The target, an addiction module toxin of the RelE/StbE family from Pseudomonadota: MNLRYTPQARSDLAEIHDYIAQENPAAARRVVQLVRDSAKALPDNPLVGRPGRVPGTRELAIGRFPFVLAYRVSSDEVQILSVIHTARAWPESF

The starting design, a 64-residue minibinder with three helices: MRREREEAEREYRALFARFSLLVRQGKPGEAREIAERMREIVKKSGDPDLEAAYYANVKFYMNQ

Co-folded model of the target and the binder:
Amino acid sequence: MNLRYTPQARSDLAEIHDYIAQENPAAARRVVQLVRDSAKALPDNPLVGRPGRVPGTRELAIGRFPFVLAYRVSSDEVQILSVIHTARAWPESF
Amino acid sequence: MRREREEAEREYRALFARFSLLVRQGKPGEAREIAERMREIVKKSGDPDLEAAYYANVKFYMNQ
């Protein structure tokens, strides 16, 4: 099963990195690494996240982090739709 | 060390819940006090993942 990031998800990760890196570049790299590691596990266990707030999606909380991976499972791939800070308004659609 | 990291993470999570609520209620002075306590816990823990979480959470709100 393949893992793919949408353009929105890639942009979300870049924004998260850049915002943290202004204060702590090592922490920024650590956050991105942990998000990627969490996403990398999904193809092996695609149903581990909870059913998402947007129909047809799932949500994986990232441990100690204020981020949730919004993702979709199809027959052949896991698609990361967005990386969302839990304090932000949740998207109506992806 | 494992127990100490688990205790620090538990305390961090409790304080973050309070911090988030204070921000949503428009109480930035009280939220800042909680954030300083969170920072102390994170530094004392020596846990780089918890430190990354602190910056990801608190910097998002404090930049308001």
């Amino acid at each position: 099963m393949n893992l793919r990031y949408t353009p929105q998800a890639r942009s979300d990760l870049a924004e998260i990195h850049d915002y943290i890196a202004q204060e702590n570049p090592a922490a920024a790299r650590r956050v991105v690494q942990l998000v990627r590691d969490s996403a990398k596990a999904l193809p092996d266990n695609p149903l581990v996240g909870r059913p998402g707030r947007v129909p047809g999606t799932r949500e994986l909380a990232i441990g100690r982090f204020p981020f949730v991976l919004a993702y979709r499972v199809s027959s052949d791939e896991v698609q990361i739709l967005s990386v969302i800070h839990t304090a932000r308004a949740w998207p109506e659609s992806f | 060390m494992r127990r100490e990291r688990e205790e620090a993470e538990r305390e961090y999570r409790a304080l973050f819940a309070r911090f988030s609520l204070l921000v949503r209620q428009g109480k930035p002075g009280e939220a800042r006090e909680i954030a300083e306590r969170m920072r102390e816990i994170v530094k004392k823990s020596g846990d780089p993942d918890l430190e990354a979480a602190y910056y990801a959470n608190v910097k998002f709100y404090m930049n308001q």

The site on the target combines a helical stretch carrying Y19, E23, A27 and R30, a segment running from R64 through F65 and P66 to F67, and the C-terminal region from H85 to F94. It offers both nonpolar surface and charged side chains. The starting design cannot be placed on the target with confidence. All structures and outcomes here come from computer predictions, and none has been measured. Changes always refer to binder residues, and each design is compared with the working design, the best one so far.

R24H/A53G/A56E/F60E ranks lower than the starting design, which stays in place. Neither has a reliable pose, so contacts cannot explain the difference. In general terms, the changes make helix 3 less hydrophobic and add a glycine, which tends to destabilize a helix.

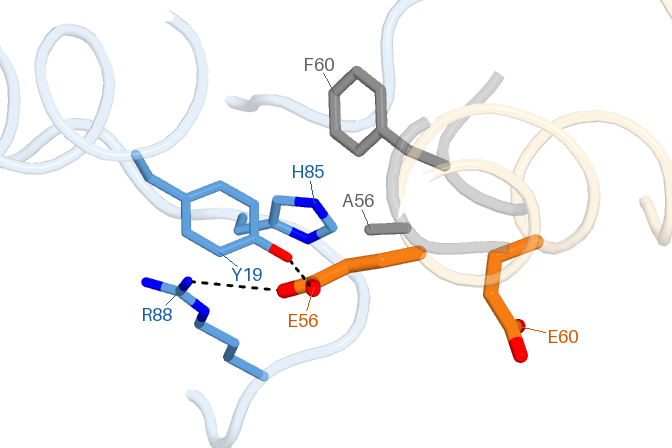
A56E and F60E near target Y19, H85 and R88, with the old binder laid onto the new pose, old side chains in gray, new ones in orange and target residues in blue. Only one of the repeated predictions is pictured each time, with dashes for its possible hydrogen bonds; the description keeps to bonds found in a majority of the models.

D47N leaves the prediction essentially unchanged and is not kept. It removes a negative charge from a binder loop while preserving the side chain's shape. The binder's placement is uncertain both before and after.

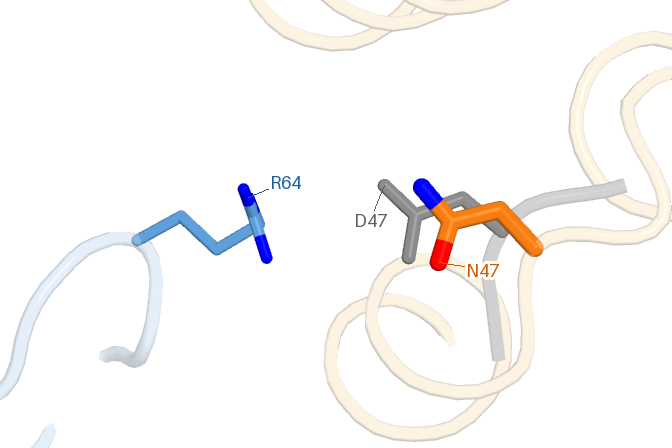
D47N with target R64.

D49K/A52N is predicted to bind worse and is dropped. It reverses a charge in helix 3 and replaces a nearby methyl group with a larger, polar side chain. There is still no dependable pose from which to read a cause.

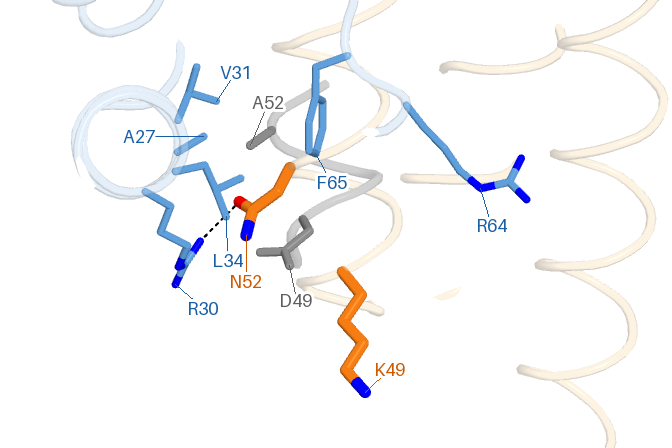
A52N and D49K with target A27, R30, V31, L34, R64 and F65.

A53L is predicted to strengthen binding and becomes the working design. The binder now takes up a defined position, with L53 in helix 3 resting against target R64 and F65. Leucine reaches farther than alanine and suits both an aromatic ring and the aliphatic stem of an arginine, so it plausibly provides a nonpolar anchor.

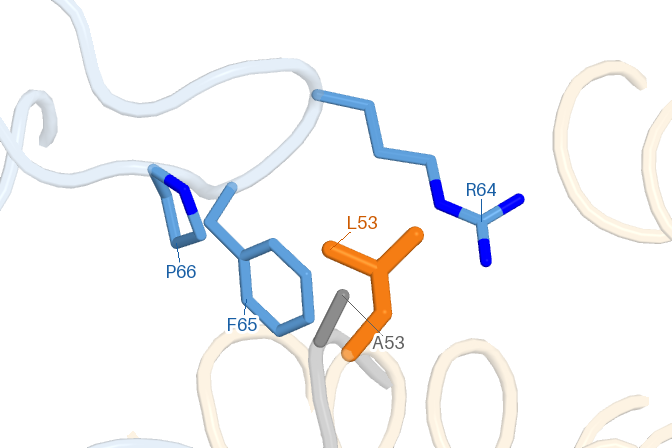
A53L with target R64, F65 and P66.

Y12F comes out behind in the prediction, so the tyrosine stays. Binder Y12, in helix 1, has no consistent contact with the target, yet removing its hydroxyl makes the pose uncertain again. The contacts do not account for this, although a role within the binder's own fold is possible.

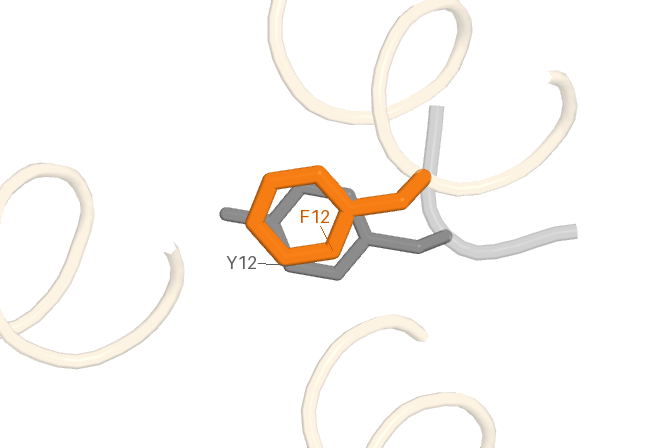
Y12F, with no target residue close enough to be drawn.

K59R gives a predicted gain and is carried forward. Both the old lysine and the new arginine in helix 3 lie against target E23 and form a salt bridge with it, while binder Y55 loses its contact with target I20. Arginine's broad guanidinium group may simply meet the carboxylate with better geometry.

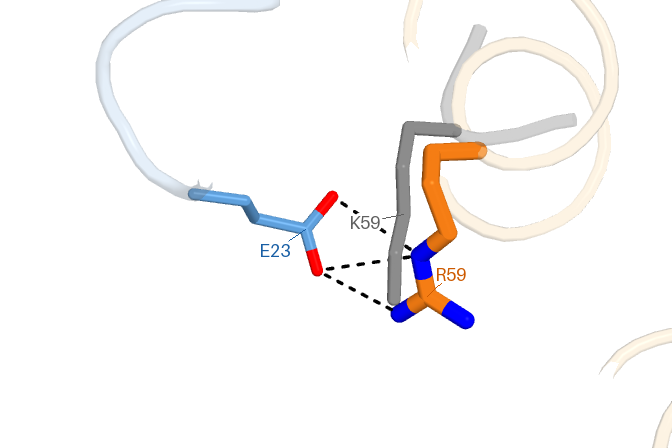
K59R with target E23.

P28R/Y61I ranks higher, and both changes are kept. Position 28, in helix 2, makes no lasting contact as either residue. In helix 3, Y61 sits against target A87, whereas I61 only grazes it. Meanwhile target Y19 trades a hydrogen bond with the backbone of binder A56 for one with binder N63. This suggests that the helix settles a little differently, but the gain cannot be assigned to either change.

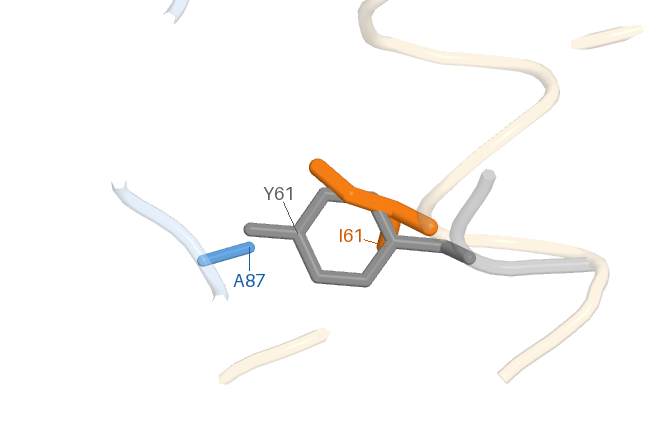
Y61I with target A87.

F60P is predicted to bind far worse and is rejected. Binder F60, in helix 3, lies across target Y19, H85, A87 and R88, whereas proline reaches only Y19. The hydrogen bond from binder N63 to target Y19 also disappears. In this sequence, nothing appears to make up for the lost contacts.

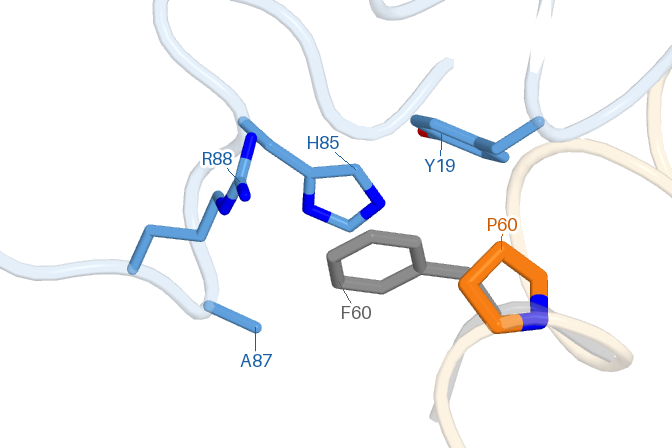
F60P with target Y19, H85, A87 and R88.

A52Q brings a large predicted loss, and the alanine is retained. Binder A52 nestles against target A27, R30 and F65, and with glutamine there the binder has no reliable placement. The likely reason is that a space suited to a methyl group cannot take a longer, polar side chain.

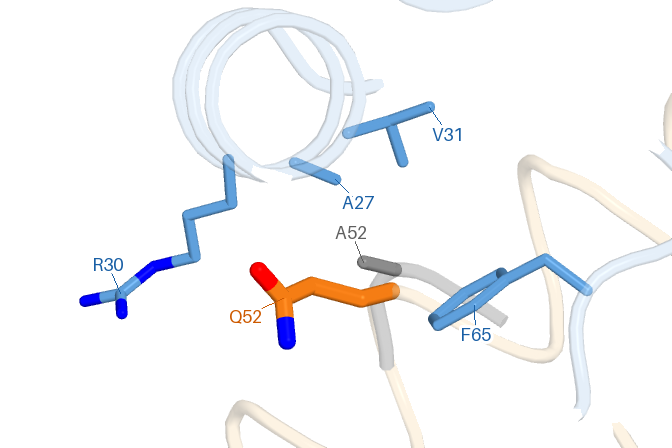
A52Q with target A27, R30, V31 and F65.

P48Y/A52Y/F60Y ranks far lower and is discarded. In the working design, P48 brushes target R30, A52 sits among target A27, R30 and F65, and F60 covers the surface around target Y19 and H85. With the tyrosines, no clear pose emerges. Crowding at position 52 would agree with A52Q, though the other changes may contribute.

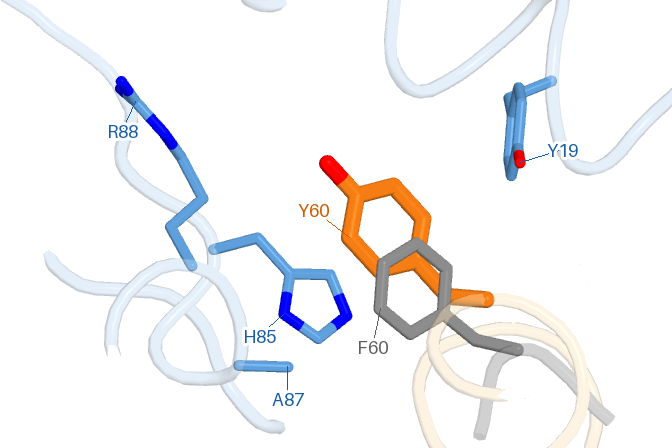
F60Y with target Y19, H85, A87 and R88.

R13S/P48E/N63K is predicted to bind better and becomes the working design. In helix 1, S13 lightly touches target R64, where R13 has no steady contact. E48, like the proline, only skims target R30. K63 stays against target Y19 but exchanges the asparagine's hydrogen bond to that residue for a salt bridge with target E23. Each change makes electrostatic sense, removing a positive charge near an arginine or adding a complementary charge, but their separate contributions are unknown.

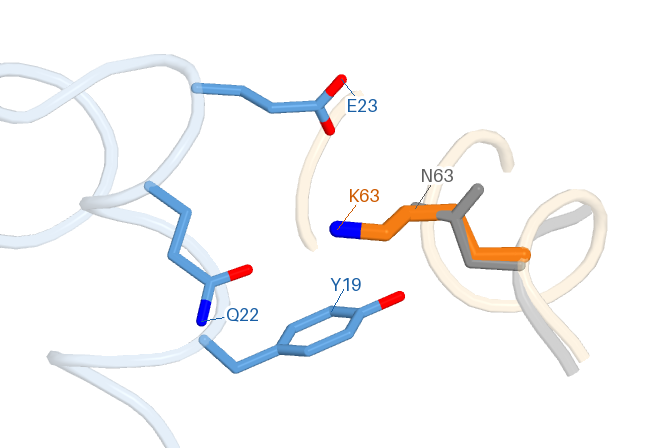
N63K with target Y19, Q22 and E23.

R18E/K27R/E51N/F60P comes out ahead in the prediction, and all four changes are carried forward. Binder positions 18, in helix 1, and 27, in a loop, have no regular target contact before or after. N51 preserves the hydrogen bond that E51 makes with target N24. P60 again keeps only target Y19 from the phenylalanine's partners, but this time binder I61 meets target W90 and binder Q64 hydrogen bonds to the backbone of target A87. Binder A52 loses touch with target A27, as does binder K63 with target Y19.

The same proline that is costly on its own in an earlier sequence is thus accommodated here. The new contacts at the binder's C-terminal end may compensate for those lost, although it is unclear which changes make them possible.

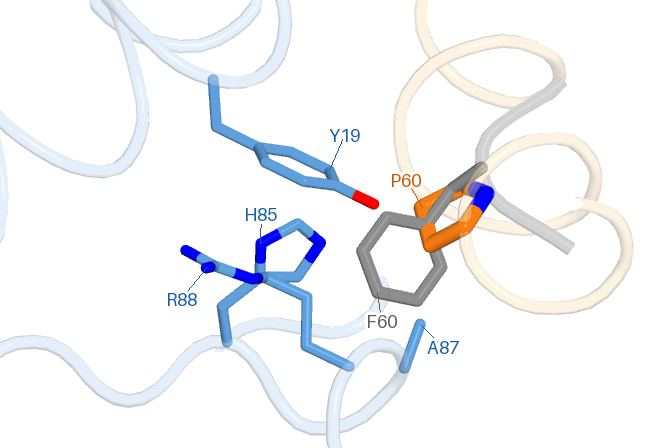
F60P beside target Y19, H85, A87 and R88.

S13E/A56F/I61V is predicted to weaken binding greatly and is not kept. In the working design, S13 now hydrogen bonds to target R64, and I61 leans on target W90. A56 lies against target P66 and F67, close enough for its backbone to hydrogen bond to target H85. The new design has no dependable pose. A phenyl ring at such a close approach could push helix 3 away, but that change is not tested alone.

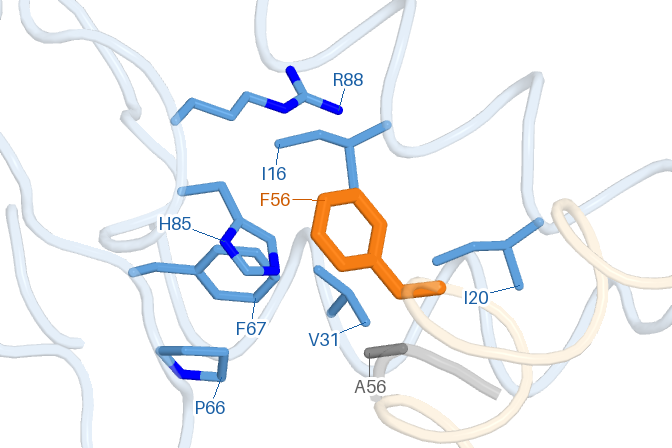
A56F with target I16, I20, V31, P66, F67, H85 and R88.

With E48R/L50M/Y55F/R59L the design falls far behind in the prediction and is set aside. Binder E48 and L50 only graze target R30 and R64, respectively, while Y55 lies along target E23, N24 and A27, and R59 pairs with target E23. After the changes, the placement is uncertain. Leucine cannot form the salt bridge, and R48 would bring a positive charge near target R30, so a poorer charge match is one plausible cause.

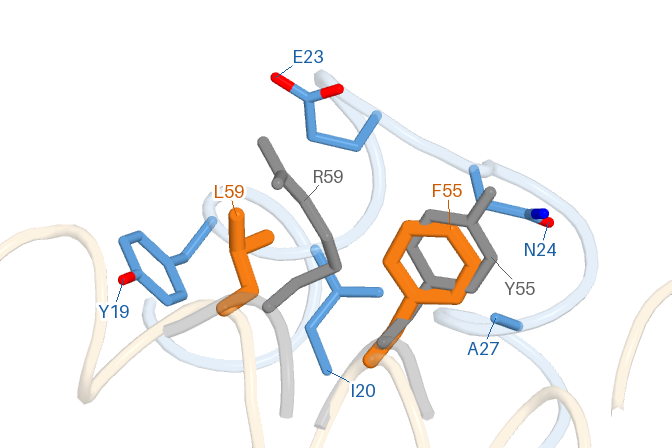
Y55F and R59L with target Y19, I20, E23, N24 and A27.

V23W/R59I/P60L ranks much lower, leaving the working design as it is. Binder V23, in helix 1, touches target W90, but the larger W23 finds no stable partner. I59 rests on target E23 without the salt bridge. L60 reaches beyond target Y19 to I20, F67 and H85, yet the hydrogen bonds from binder N51 to target N24 and from binder Q64 to the target A87 backbone are lost. The added nonpolar contact apparently does not repay these losses.

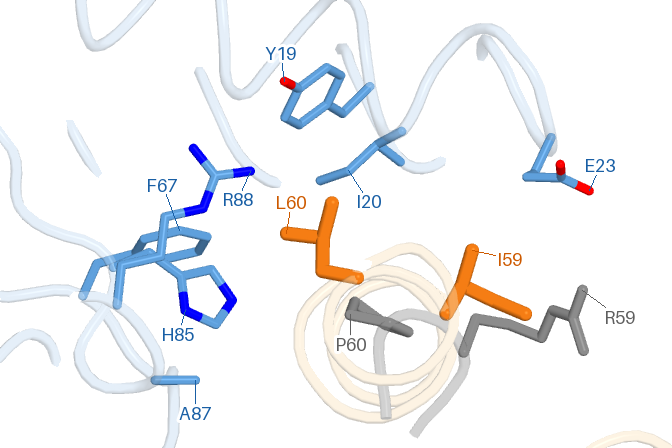
P60L and R59I with target Y19, I20, E23, F67, H85, A87 and R88.

L53Q/A56F produces a large predicted loss and is dropped. It puts a polar amide where L53 meets target R64 and F65, and a bulky ring where A56 meets target P66 and F67. The binder can no longer be placed reliably. Either change could spoil the fit against this largely nonpolar stretch.

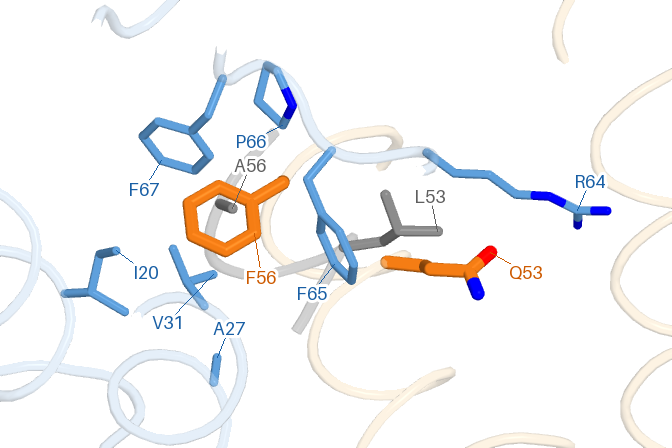
A56F and L53Q with target I20, A27, V31, R64, F65, P66 and F67.

R24V/E48Y/L53I/A56K is predicted to bind much worse and is not adopted. Binder R24, in helix 1, lies against target F94, and E48 is at the fringe near target R30, while L53 and A56 cover target R64 through F67. No trustworthy pose remains after the changes. A long, charged lysine in the small space at position 56 is a reasonable suspect, though the shorter valine or the differently branched isoleucine may also matter.

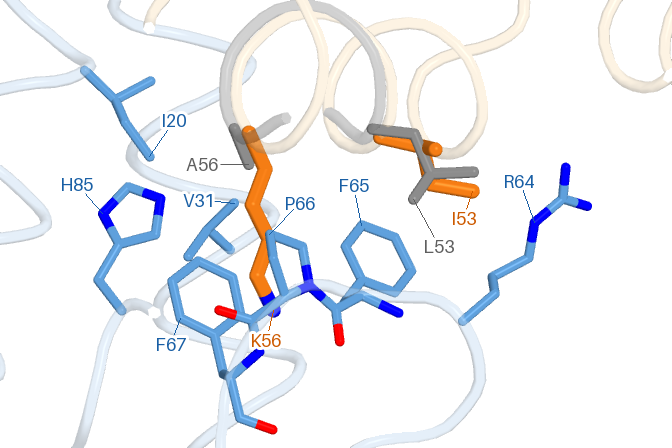
A56K and L53I, with the variant laid onto the earlier design's pose, near target I20, V31, R64, F65, P66, F67 and H85.

S13E/I61A/K63R comes out far behind in the prediction and is discarded. E13 replaces the serine's hydrogen bond to target R64 with a salt bridge. However, A61 no longer reaches target W90, R63 lies on target Y19 instead of pairing with target E23, and binder Q64 loses its hydrogen bond to the target A87 backbone. Loosening the end of helix 3 may outweigh whatever the new salt bridge offers.

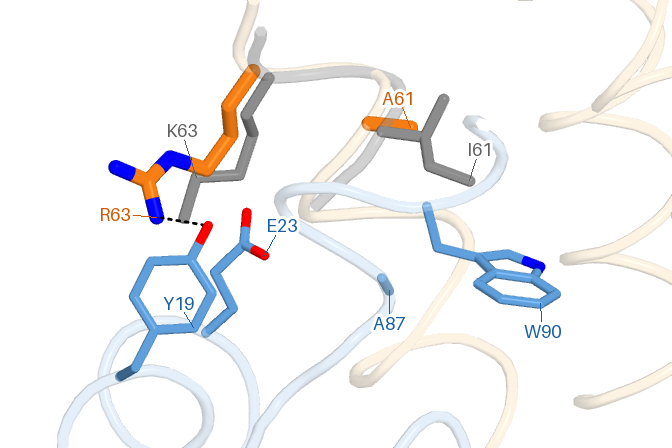
K63R and I61A with target Y19, E23, A87 and W90.

E9S/S13G/D49N/A56E ranks far lower, and the working design stands. The changes remove the charges behind the salt bridges from binder E9 to target R64 and from binder D49 to target R30, along with the S13 hydroxyl near target R64. They also put a carboxylate where A56 meets target P66 and F67. The resulting pose is uncertain, and both lost polar contacts and a buried charge could be responsible.

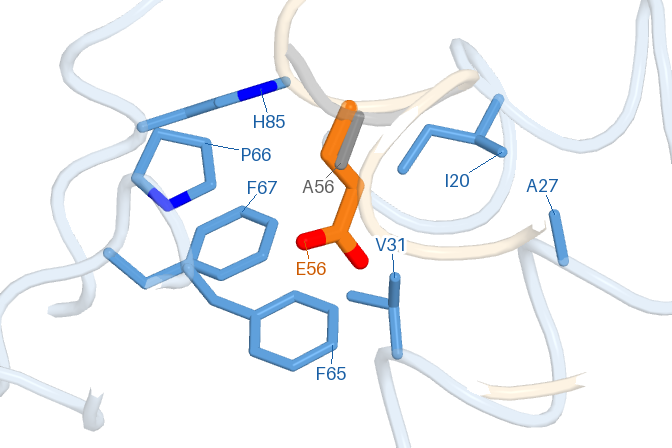
A56E, with the variant laid onto the earlier design's pose, near target I20, A27, V31, F65, P66, F67 and H85.

The best design overall carries R13S/R18E/K27R/P28R/P48E/E51N/A53L/K59R/F60P/Y61I/N63K. It is predicted to bind far better than the starting design, and its interface is modelled with confidence.

Its sequence is: MRREREEAEREYSALFAEFSLLVRQGRRGEAREIAERMREIVKKSGDEDLNALYYANVRPIMKQ

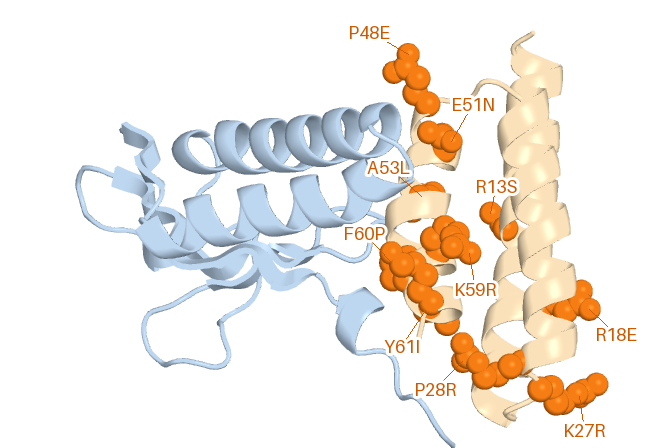
The whole final complex, with the target in pale blue, the binder in pale orange and the side chains that differ from the start as orange spheres.

For this target, the predictions favor a helix with a closely fitting nonpolar center. Binder position 53 does best with leucine against target R64 and F65. Positions 52 and 56 favor alanine, the first against target R30 and F65 and the second against target P66 and F67, with its backbone bonded to target H85. Every design with a larger residue at either position ranks lower, although only A52Q tests this in isolation.

Around that center, the predictions favor complementary polar groups. Binder R59 and K63 pair with target E23, with arginine preferred over lysine at 59. Binder D49 pairs with target R30, binder E9 and S13 engage target R64, and binder N51 hydrogen bonds to target N24, beside the packing of binder Y55. Toward the target's C-terminus, binder V23, I61 and Q64 gather around target W90, Q64 also bonds to the backbone of target A87 and R88, and binder R24 rests on target F94. Most of these preferences are inferred from grouped changes, and proline at binder position 60 depends on the surrounding sequence.

The predictions argue against bulk or charge at binder positions 52 and 56, against nonpolar replacements for the arginine facing target E23, and against gaining a local contact at the expense of those around target A87 and W90.